The target was an endonuclease/exonuclease/phosphatase domain-containing protein from Ancylostomatidae.

Target sequence: MMTICAFNARTLASEASIEDLMVQARKTRYDVIGLTETRRHRPLNATFDTGEELFLGTCDSRGVGGVGVLVNTNLAMNIDSFEQLTTRIGRLRLRRCGSMPALTVFVAYAPTSS

Starting antibody Fv, with VH and VL each numbered sequentially: VH: EVQLQQSGPVLVKPGASVKISCKASGYTFNDYHMHWVRQSNGKSLEWIGRIYPEKGLTSYKHNFKDKASLTVDKSSSTAYMELHSLTSEDSAVYYCARGTFRYWGQGTTLTVSS VL: QAVVTQESALTTSPGETVTLTCRSSTGAVTDGHSANWVQEKPDHLFTGLIAGTLPGFPGVPARFSGSLIGDKAALTITGAQTEDEAIYFCALKYNNIYVFGGGTKLTVL

In silico complex, binder last:
């Protein structure tokens, strides 16, 4: 059983906001967290001491959007790729491992209508 | 405090197998990847592989796939590396290291001599 | 087979800023290579300093920082101290494997 969560980060542009994300993520059972509204102007990929893998794409020129994923330590070795297809859509590919099939996970950000 | 205590030095003949242990304390053993690295001639470091203790998932550098076997005993918080078909070229100091290489064991000297 | 290259030796003085670099034979070093910096002090005393461009691990002096400069990963020591005399290794991640550089011996005189 794989647990996939979605989280609107509101911003992950600073080291402090990323640290806050990790504190909250470690309190949660998850295998993959989809992240929206990351609002970064430069992409970021990071591996944490505990083995989590973070992939953050970029926002648009107005600072809107940005998507990413956080992959927990237990799936870090299964990561094939993360690609930001647009500022609102990201794709995580996980390779086959044991009885777990190859999987593709999409993260999509839908702007607030109001 | 985090400690990684490795088994003592080993002297063996070519063709033998050995099993080196790395006992962890001061943290939750299952939450971190454990790496194995060797240092030959007192200079170069070679990454051998890593294991995720919770699932027993491993990855190895290609040239070590048939040389090394990584396992864990979760109940004793101990990681193991078994080295097979030893030659004098395998003489080195072998280290376990946690996570993103933050903490290291004290090293285990392996001498392969006819 | 990826080769990771570091300066073999660098000399600095107390209070100076020194930058050690880490180059990949495969091309520019990116965040995806997750450059890890490790310090070896005498008698094989190994300690990790930094993973990638994240802040140094707890207990690591603030003078150590990791960055990407041009096509390389870099470890910068701002205000070097005599106790920083050590050998510094970088490790780059390629998919699920790591490759260490040859190490840089830093002398602080």
């Amino acid at each position: 059983m794989m647990t996939i969560c979605a989280f609107n980060a509101r911003t992950l542009a600073s080291e402090a906001s990323i640290e806050d994300l990790m504190v909250q993520a470690r309190k949660t059972r998850y295998d993959v967290i989809g992240l929206t509204e990351t609002r970064r102007h430069r992409p970021l990929n990071a591996t944490f001491d505990t083995g989590e893998e973070l992939f953050l794409g970029t926002c648009d020129s107005r600072g809107v959007g940005g998507v990413g994923v956080l992959v927990n330590t237990n799936l870090a070795m299964n990561i094939d790729s993360f690609e930001q297809l647009t500022t609102r859509i990201g794709r995580l590919r996980l390779r086959r491992c044991g009885s777990m099939p190859a999987l593709t996970v999409f993260v999509a950000y839908a702007p607030t209508s109001s | 405090e985090v400690q990684l205590q490795q088994s003592g030095p080993v002297l063996v003949k070519p063709g033998a197998s050995v099993k080196i242990s790395c006992k962890a304390s001061g943290y939750t053993f299952n939450d971190y990847h454990m790496h194995w690295v060797r240092q030959s001639n007192g200079k170069s470091l070679e990454w051998i592989g890593r294991i995720y203790p919770e699932k027993g998932l491993t990855s190895y550098k290609h040239n070590f796939k048939d040389k090394a076997s990584l396992t864990v005993d979760k109940s004793s918080s101990t990681a193991y590396m078994e080295l097979h078909s030893l030659t004098s070229e395998d003489s080195a100091v072998y280290y376990c290291a946690r996570g993103t290489f933050r903490y290291w064991g004290q090293g285990t000297t392996l001498t392969v001599s006819s | 087979q990826a080769v990771v290259t570091q300066e073999s030796a660098l000399t600095t003085s107390p209070g100076e800023t020194v930058t050690l670099t880490c180059r990949s034979s495969t091309g520019a070093v990116t965040d995806g290579h997750s450059a890890n910096w490790v310090q070896e002090k005498p008698d094989h005393l190994f300690t990790g300093l930094i993973a990638g461009t994240l802040p140094g691990f707890p207990g690591v002096p603030a003078r150590f920082s990791g960055s990407l400069i041009g096509d390389k990963a870099a470890l910068t020591i701002t205000g070097a101290q005599t106790e920083d005399e050590a050998i510094y290794f970088c490790a780059l991640k390629y998919n699920n494997i790591y490759v260490f550089g040859g190490g840089t011996k830093l002398t602080v005189l």

All structures and binding outcomes were computed predictions rather than measurements.

The first mutant was VL D31→L/S34→H, in CDR-L1. D31 had rested against target L44 and N45, and S34 had hydrogen-bonded to target T47. In short, worse binding was predicted, and the starting design remained the current lead. No reliable pose emerged; histidine may have crowded the site, but neither substitution was tested alone.

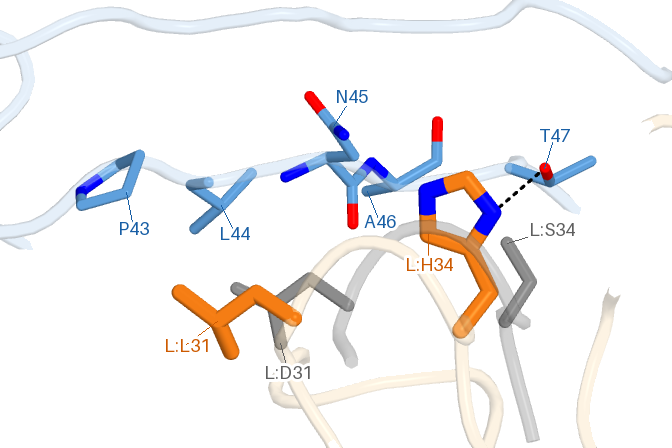
VL D31→L/S34→H near target P43 to T47, with old side chains gray, new ones orange and target residues blue. In every panel, a dashed line is a polar contact in that particular model; the text follows the consensus of the predictions, so the two can differ.

VH T100→R replaced a CDR-H3 threonine that touched target T47 and hydrogen-bonded to target D49 through both side chain and backbone. The mutant was predicted to bind far less readily and was discarded. It could not be placed with confidence, suggesting that arginine was too long here despite the nearby negative charge.

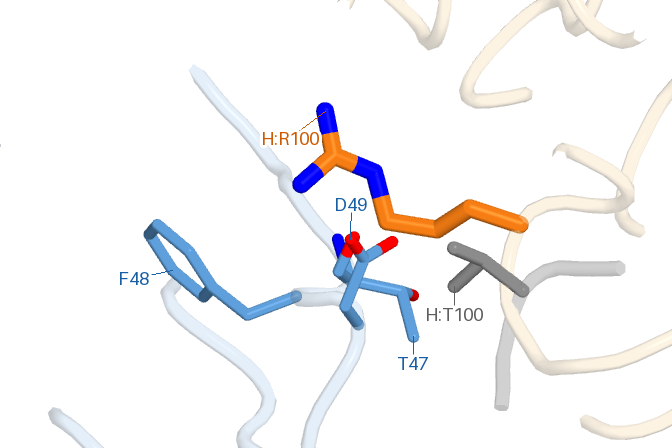
VH T100→R near target T47, F48 and D49.

VL H33→I altered a CDR-L1 residue with no consistent target contact. Predicted binding strength grew, and this mutant became the current lead. Isoleucine only grazed target N45, while VH K55 lost target N74, VL D31 lost target N45, and VL S34 lost its hydrogen bond. These contacts did not explain the gain.

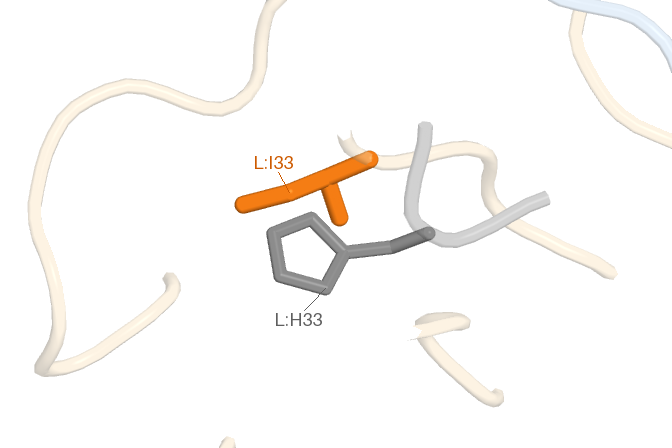
VL H33→I, with no target residue close enough to draw.

In VH Y52→W/VL N96→P, the CDR-H2 tyrosine had lain against target T73 and N74, and the CDR-L3 asparagine had hydrogen-bonded to the backbone of target M77. The modelled interface became weaker, and the pair was dropped. Tryptophan kept both neighbours, but proline only brushed target M77 and R95. Losing the asparagine's bond may have outweighed new contacts from VL K93 and N95 to target E53 and I79, respectively.

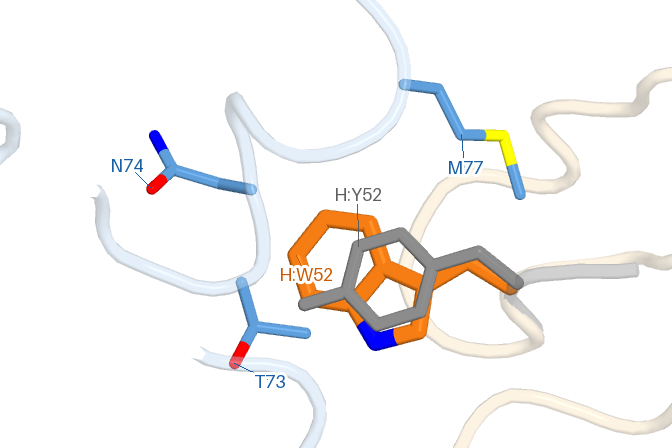
VH Y52→W near target T73, N74 and M77.

VH L57→K/VL I97→Y changed a CDR-H2 leucine touching target M77 and C97, and a CDR-L3 isoleucine with no steady partner. Judged against the current lead, the pair improved predicted binding and was retained. Lysine still touched target C97 and added hydrogen bonds to target N78 and the N74 backbone. Since tyrosine found no steady partner either, lysine's long reach and terminal amine were the likelier cause.

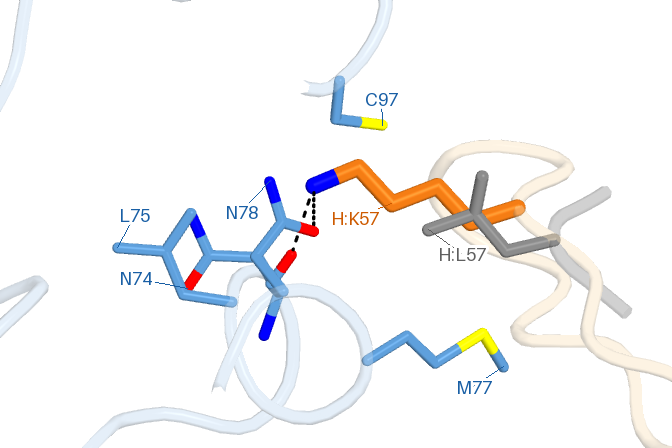
VH L57→K near target N74, M77, N78 and C97.

VH R50→K/G99→R replaced a CDR-H2 arginine lying against target M77 and a CDR-H3 glycine grazing target D49. The prediction was much worse binding, and neither was kept. No dependable pose was found, possibly because the glycine's place in the loop could not accommodate a large side chain, although lysine may also have contributed.

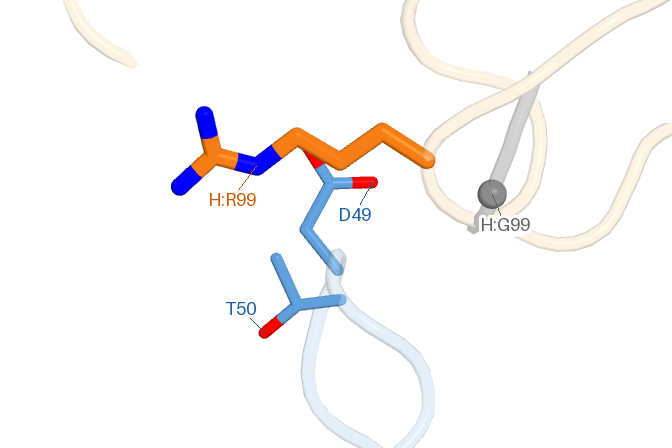
VH G99→R, laid onto the earlier design's pose, near target D49 and T50.

Next came VH Y32→M/T58→F/VL P55→N. Y32, in CDR-H1, had contacted target D49 and T50; T58, in CDR-H2, had grazed target M77; and P55, in CDR-L2, had met target E15. This mutant was expected to bind less readily and was set aside. Methionine retained only target T50, asparagine scarcely reached target E15, and phenylalanine gained nothing, suggesting an uncompensated loss of packing.

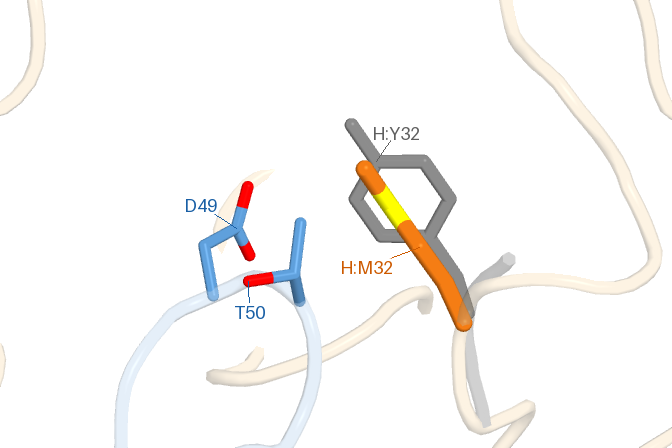
VH Y32→M near target D49 and T50.

VH I51→M/K57→Y/T100→D changed a CDR-H2 isoleucine skimming target M77, the lysine bonded to target N74 and N78, and the threonine bonded to target D49. Computed binding strength shrank sharply, and the current lead stood. There was no reliable pose. Repulsion between aspartate and target D49 was a plausible cause, as was losing the lysine's bonds.

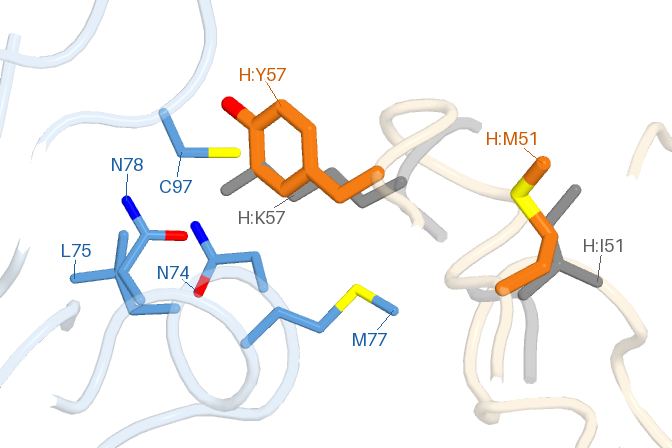
VH I51→M/K57→Y near target N74, M77, N78 and C97.

VH T100→N alone replaced the threonine beside target T47 and D49. The modelled interface became neither appreciably stronger nor weaker, so the current lead was unchanged. Asparagine kept the backbone bond to target D49 and hydrogen-bonded to the backbone of target T47, while VL D31 lost contact with target P43. A compact, neutral side chain apparently could trade one bond for another.

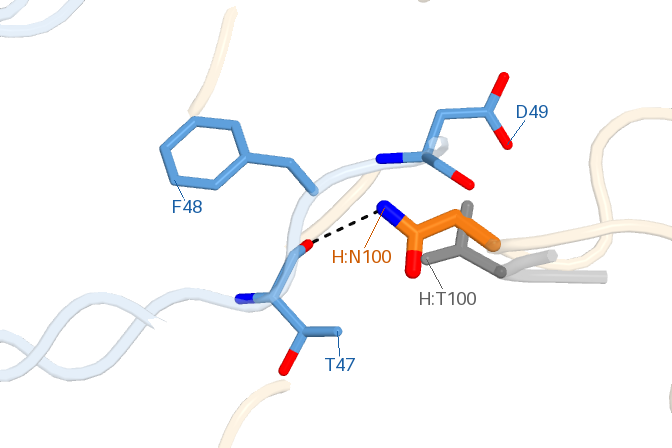
VH T100→N near target T47, F48 and D49.

In VH K57→I/S59→V/G99→N, lysine had bonded to target N74 and N78, while the CDR-H2 serine and CDR-H3 glycine had lightly touched target M77 and D49, respectively. Relative to the current lead, predicted binding was greatly diminished, and the mutant was rejected. Its pose was uncertain. Isoleucine could not supply the lysine's hydrogen bonds, and replacing glycine may again have strained the loop.

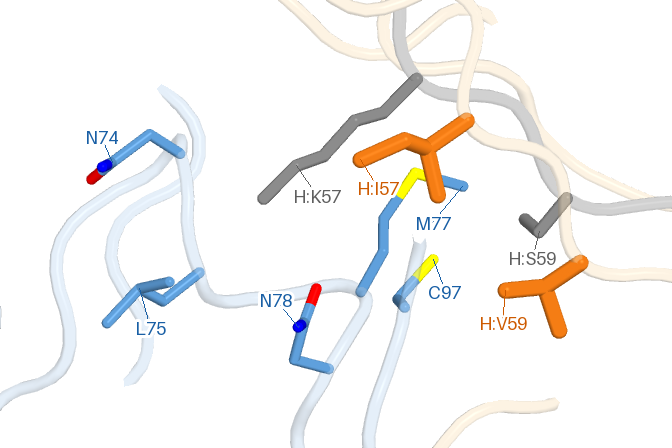
VH K57→I/S59→V near target N74, M77, N78 and C97.

VH R50→P/Y52→Q/VL L54→R altered the arginine at target M77, the tyrosine at target T73 and N74, and a CDR-L2 leucine at target A46 and F48. In brief, little change in binding was predicted, and none was adopted. Proline kept target M77, glutamine kept target N74, and the new arginine touched target F48 and formed a salt bridge with target E15. That bridge may have offset losses, including the contacts of VL N96 with target M77.

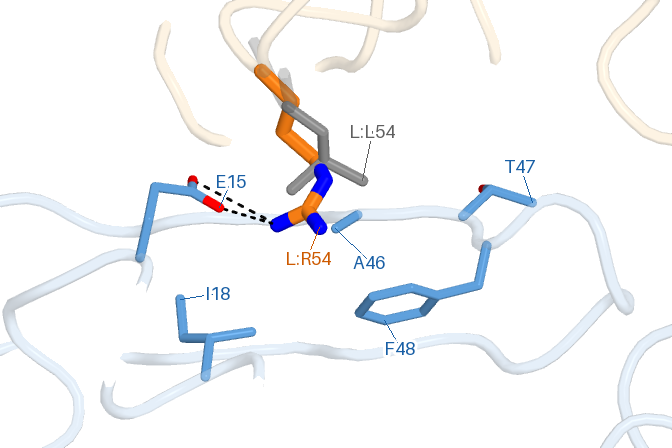
VL L54→R near target E15, I18, A46 and F48.

VH R98→S replaced the CDR-H3 arginine that formed a salt bridge with target D49. The Fv was now predicted to bind far less readily, so arginine stayed. Serine made no steady contact, and VH H33, VH T100 and VL N96 each lost an interaction. The charge pair therefore appeared to anchor the wider interface.

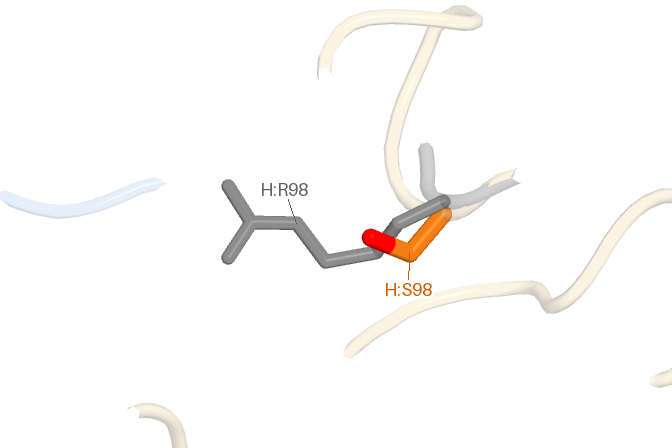
VH R98→S, with the old binder laid onto the new pose and no target residue close enough to draw.

VH T100→N/VL L54→M/N95→G changed the threonine at target T47 and D49, the leucine at target A46 and F48, and a CDR-L3 asparagine bonded to the backbone of target D80. Predicted binding strength rose, making this the current lead. VH N100 bonded as it had alone, methionine grazed target E15 and I18, and glycine had no steady contact. Because VH T100→N alone had been neutral, the VL substitutions probably contributed, though their contacts did not show how.

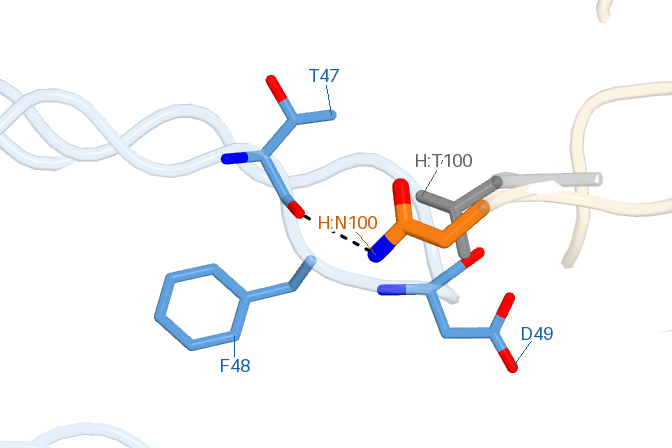
VH T100→N beside target T47, F48 and D49.

VL D31→L/F57→K followed. In the current lead, D31 formed a salt bridge with target R42, touched target P43 and L44, and shared a backbone bond with target N45; F57, in CDR-L2, had no stable partner. The modelled interface became stronger, and both were carried forward. Leucine kept a backbone bond to target N45 and nestled among target P43, L44, F55, L56 and F82, whereas lysine made no steady contact. VH H33, K57 and N100 gained interactions, and VL N96 lost target M77. Covering the hydrophobic patch probably helped, suggesting that the first mutant had suffered from VL S34→H or its different background.

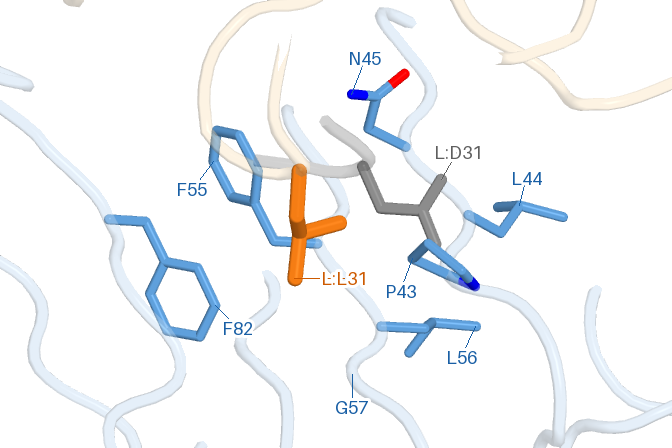
VL D31→L near target P43, L44, F55, L56 and F82, with the old binder laid onto the new pose.

VL L31→N/K93→Y replaced the leucine on that patch and a CDR-L3 lysine salt-bridged to target E53. Compared with the current lead, predicted binding was severely diminished, and the pair was dropped. No trustworthy pose remained. A polar group on the hydrophobic patch, the missing charge pair, or both could have been responsible.

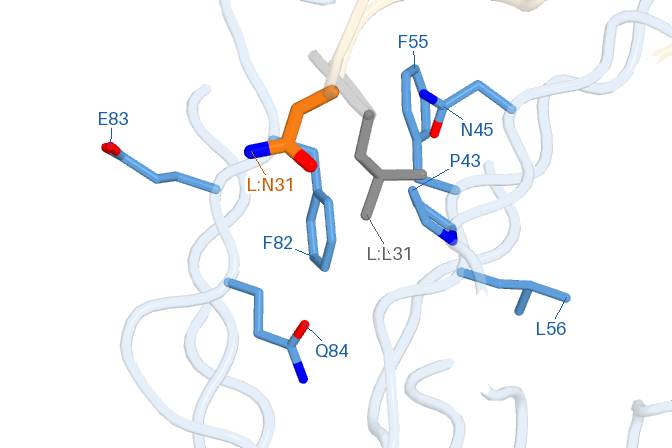
VL L31→N near target P43, F55, L56 and F82.

VH R50→K/VL L31→F changed the arginine against target M77 and the same patch-covering leucine. Much worse binding was predicted, and neither was kept. Lysine still touched target M77. Phenylalanine reached target P43, F55 and F82 but lost L44, L56 and the N45 bond, and the recent gains at VH H33, K57 and N100 disappeared, although VL N96 regained target M77. The ring may have been too bulky, but VH R50→K, present in both this and an earlier large loss, could not be excluded.

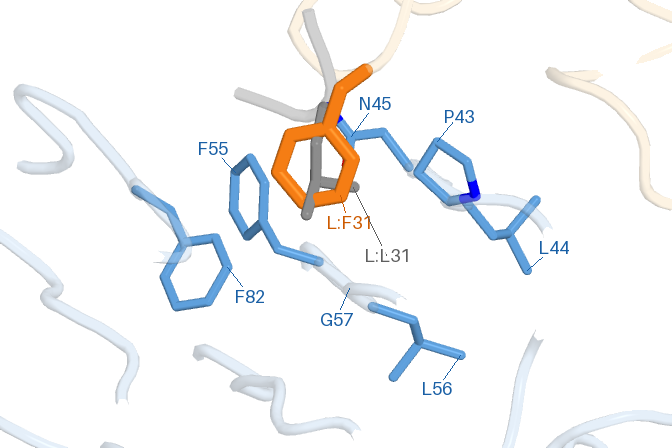
VL L31→F near target P43, L44, F55, L56 and F82.

The best design carried VH L57→K/T100→N and VL D31→L/H33→I/L54→M/F57→K/N95→G/I97→Y. It was predicted to bind far better than the starting Fv, with a confidently modelled interface.

Final sequence: VH: EVQLQQSGPVLVKPGASVKISCKASGYTFNDYHMHWVRQSNGKSLEWIGRIYPEKGKTSYKHNFKDKASLTVDKSSSTAYMELHSLTSEDSAVYYCARGNFRYWGQGTTLTVSS VL: QAVVTQESALTTSPGETVTLTCRSSTGAVTLGISANWVQEKPDHLFTGLIAGTMPGKPGVPARFSGSLIGDKAALTITGAQTEDEAIYFCALKYGNYYVFGGGTKLTVL

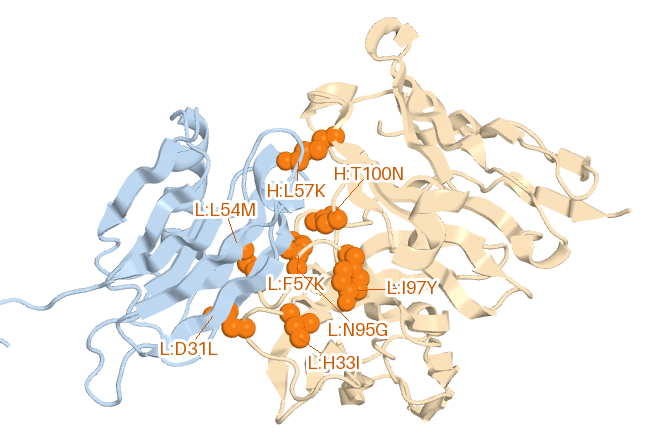
The final complex, with the target pale blue, the binder pale orange and side chains differing from the start as orange spheres.

Overall, the predictions favored surrounding target D49 with arginine at VH 98, tyrosine at VH 32 and a compact, neutral threonine or asparagine at VH 100. They also favored leucine at VL 31 on the hydrophobic patch around target F55 and F82, lysine at VH 57 donating hydrogen bonds to target N74 and N78, and lysine at VL 93 opposite target E53. Isoleucine at VL 33 helped for unclear reasons. In the final model, VH H33, R50 and Y52 gathered around target M77, VL M54 lay against target I18, L44, A46 and F48, and VL backbone groups bonded to target N45, T47 and I79.

The predictions most clearly disfavored removing the VH 98 salt bridge or placing arginine at VH 100. Less certainly, since these were tested only in combination, they argued against aspartate at VH 100, lysine at VH 50, replacing VH G99, histidine at VL 34, proline at VL 96, and asparagine or phenylalanine at VL 31.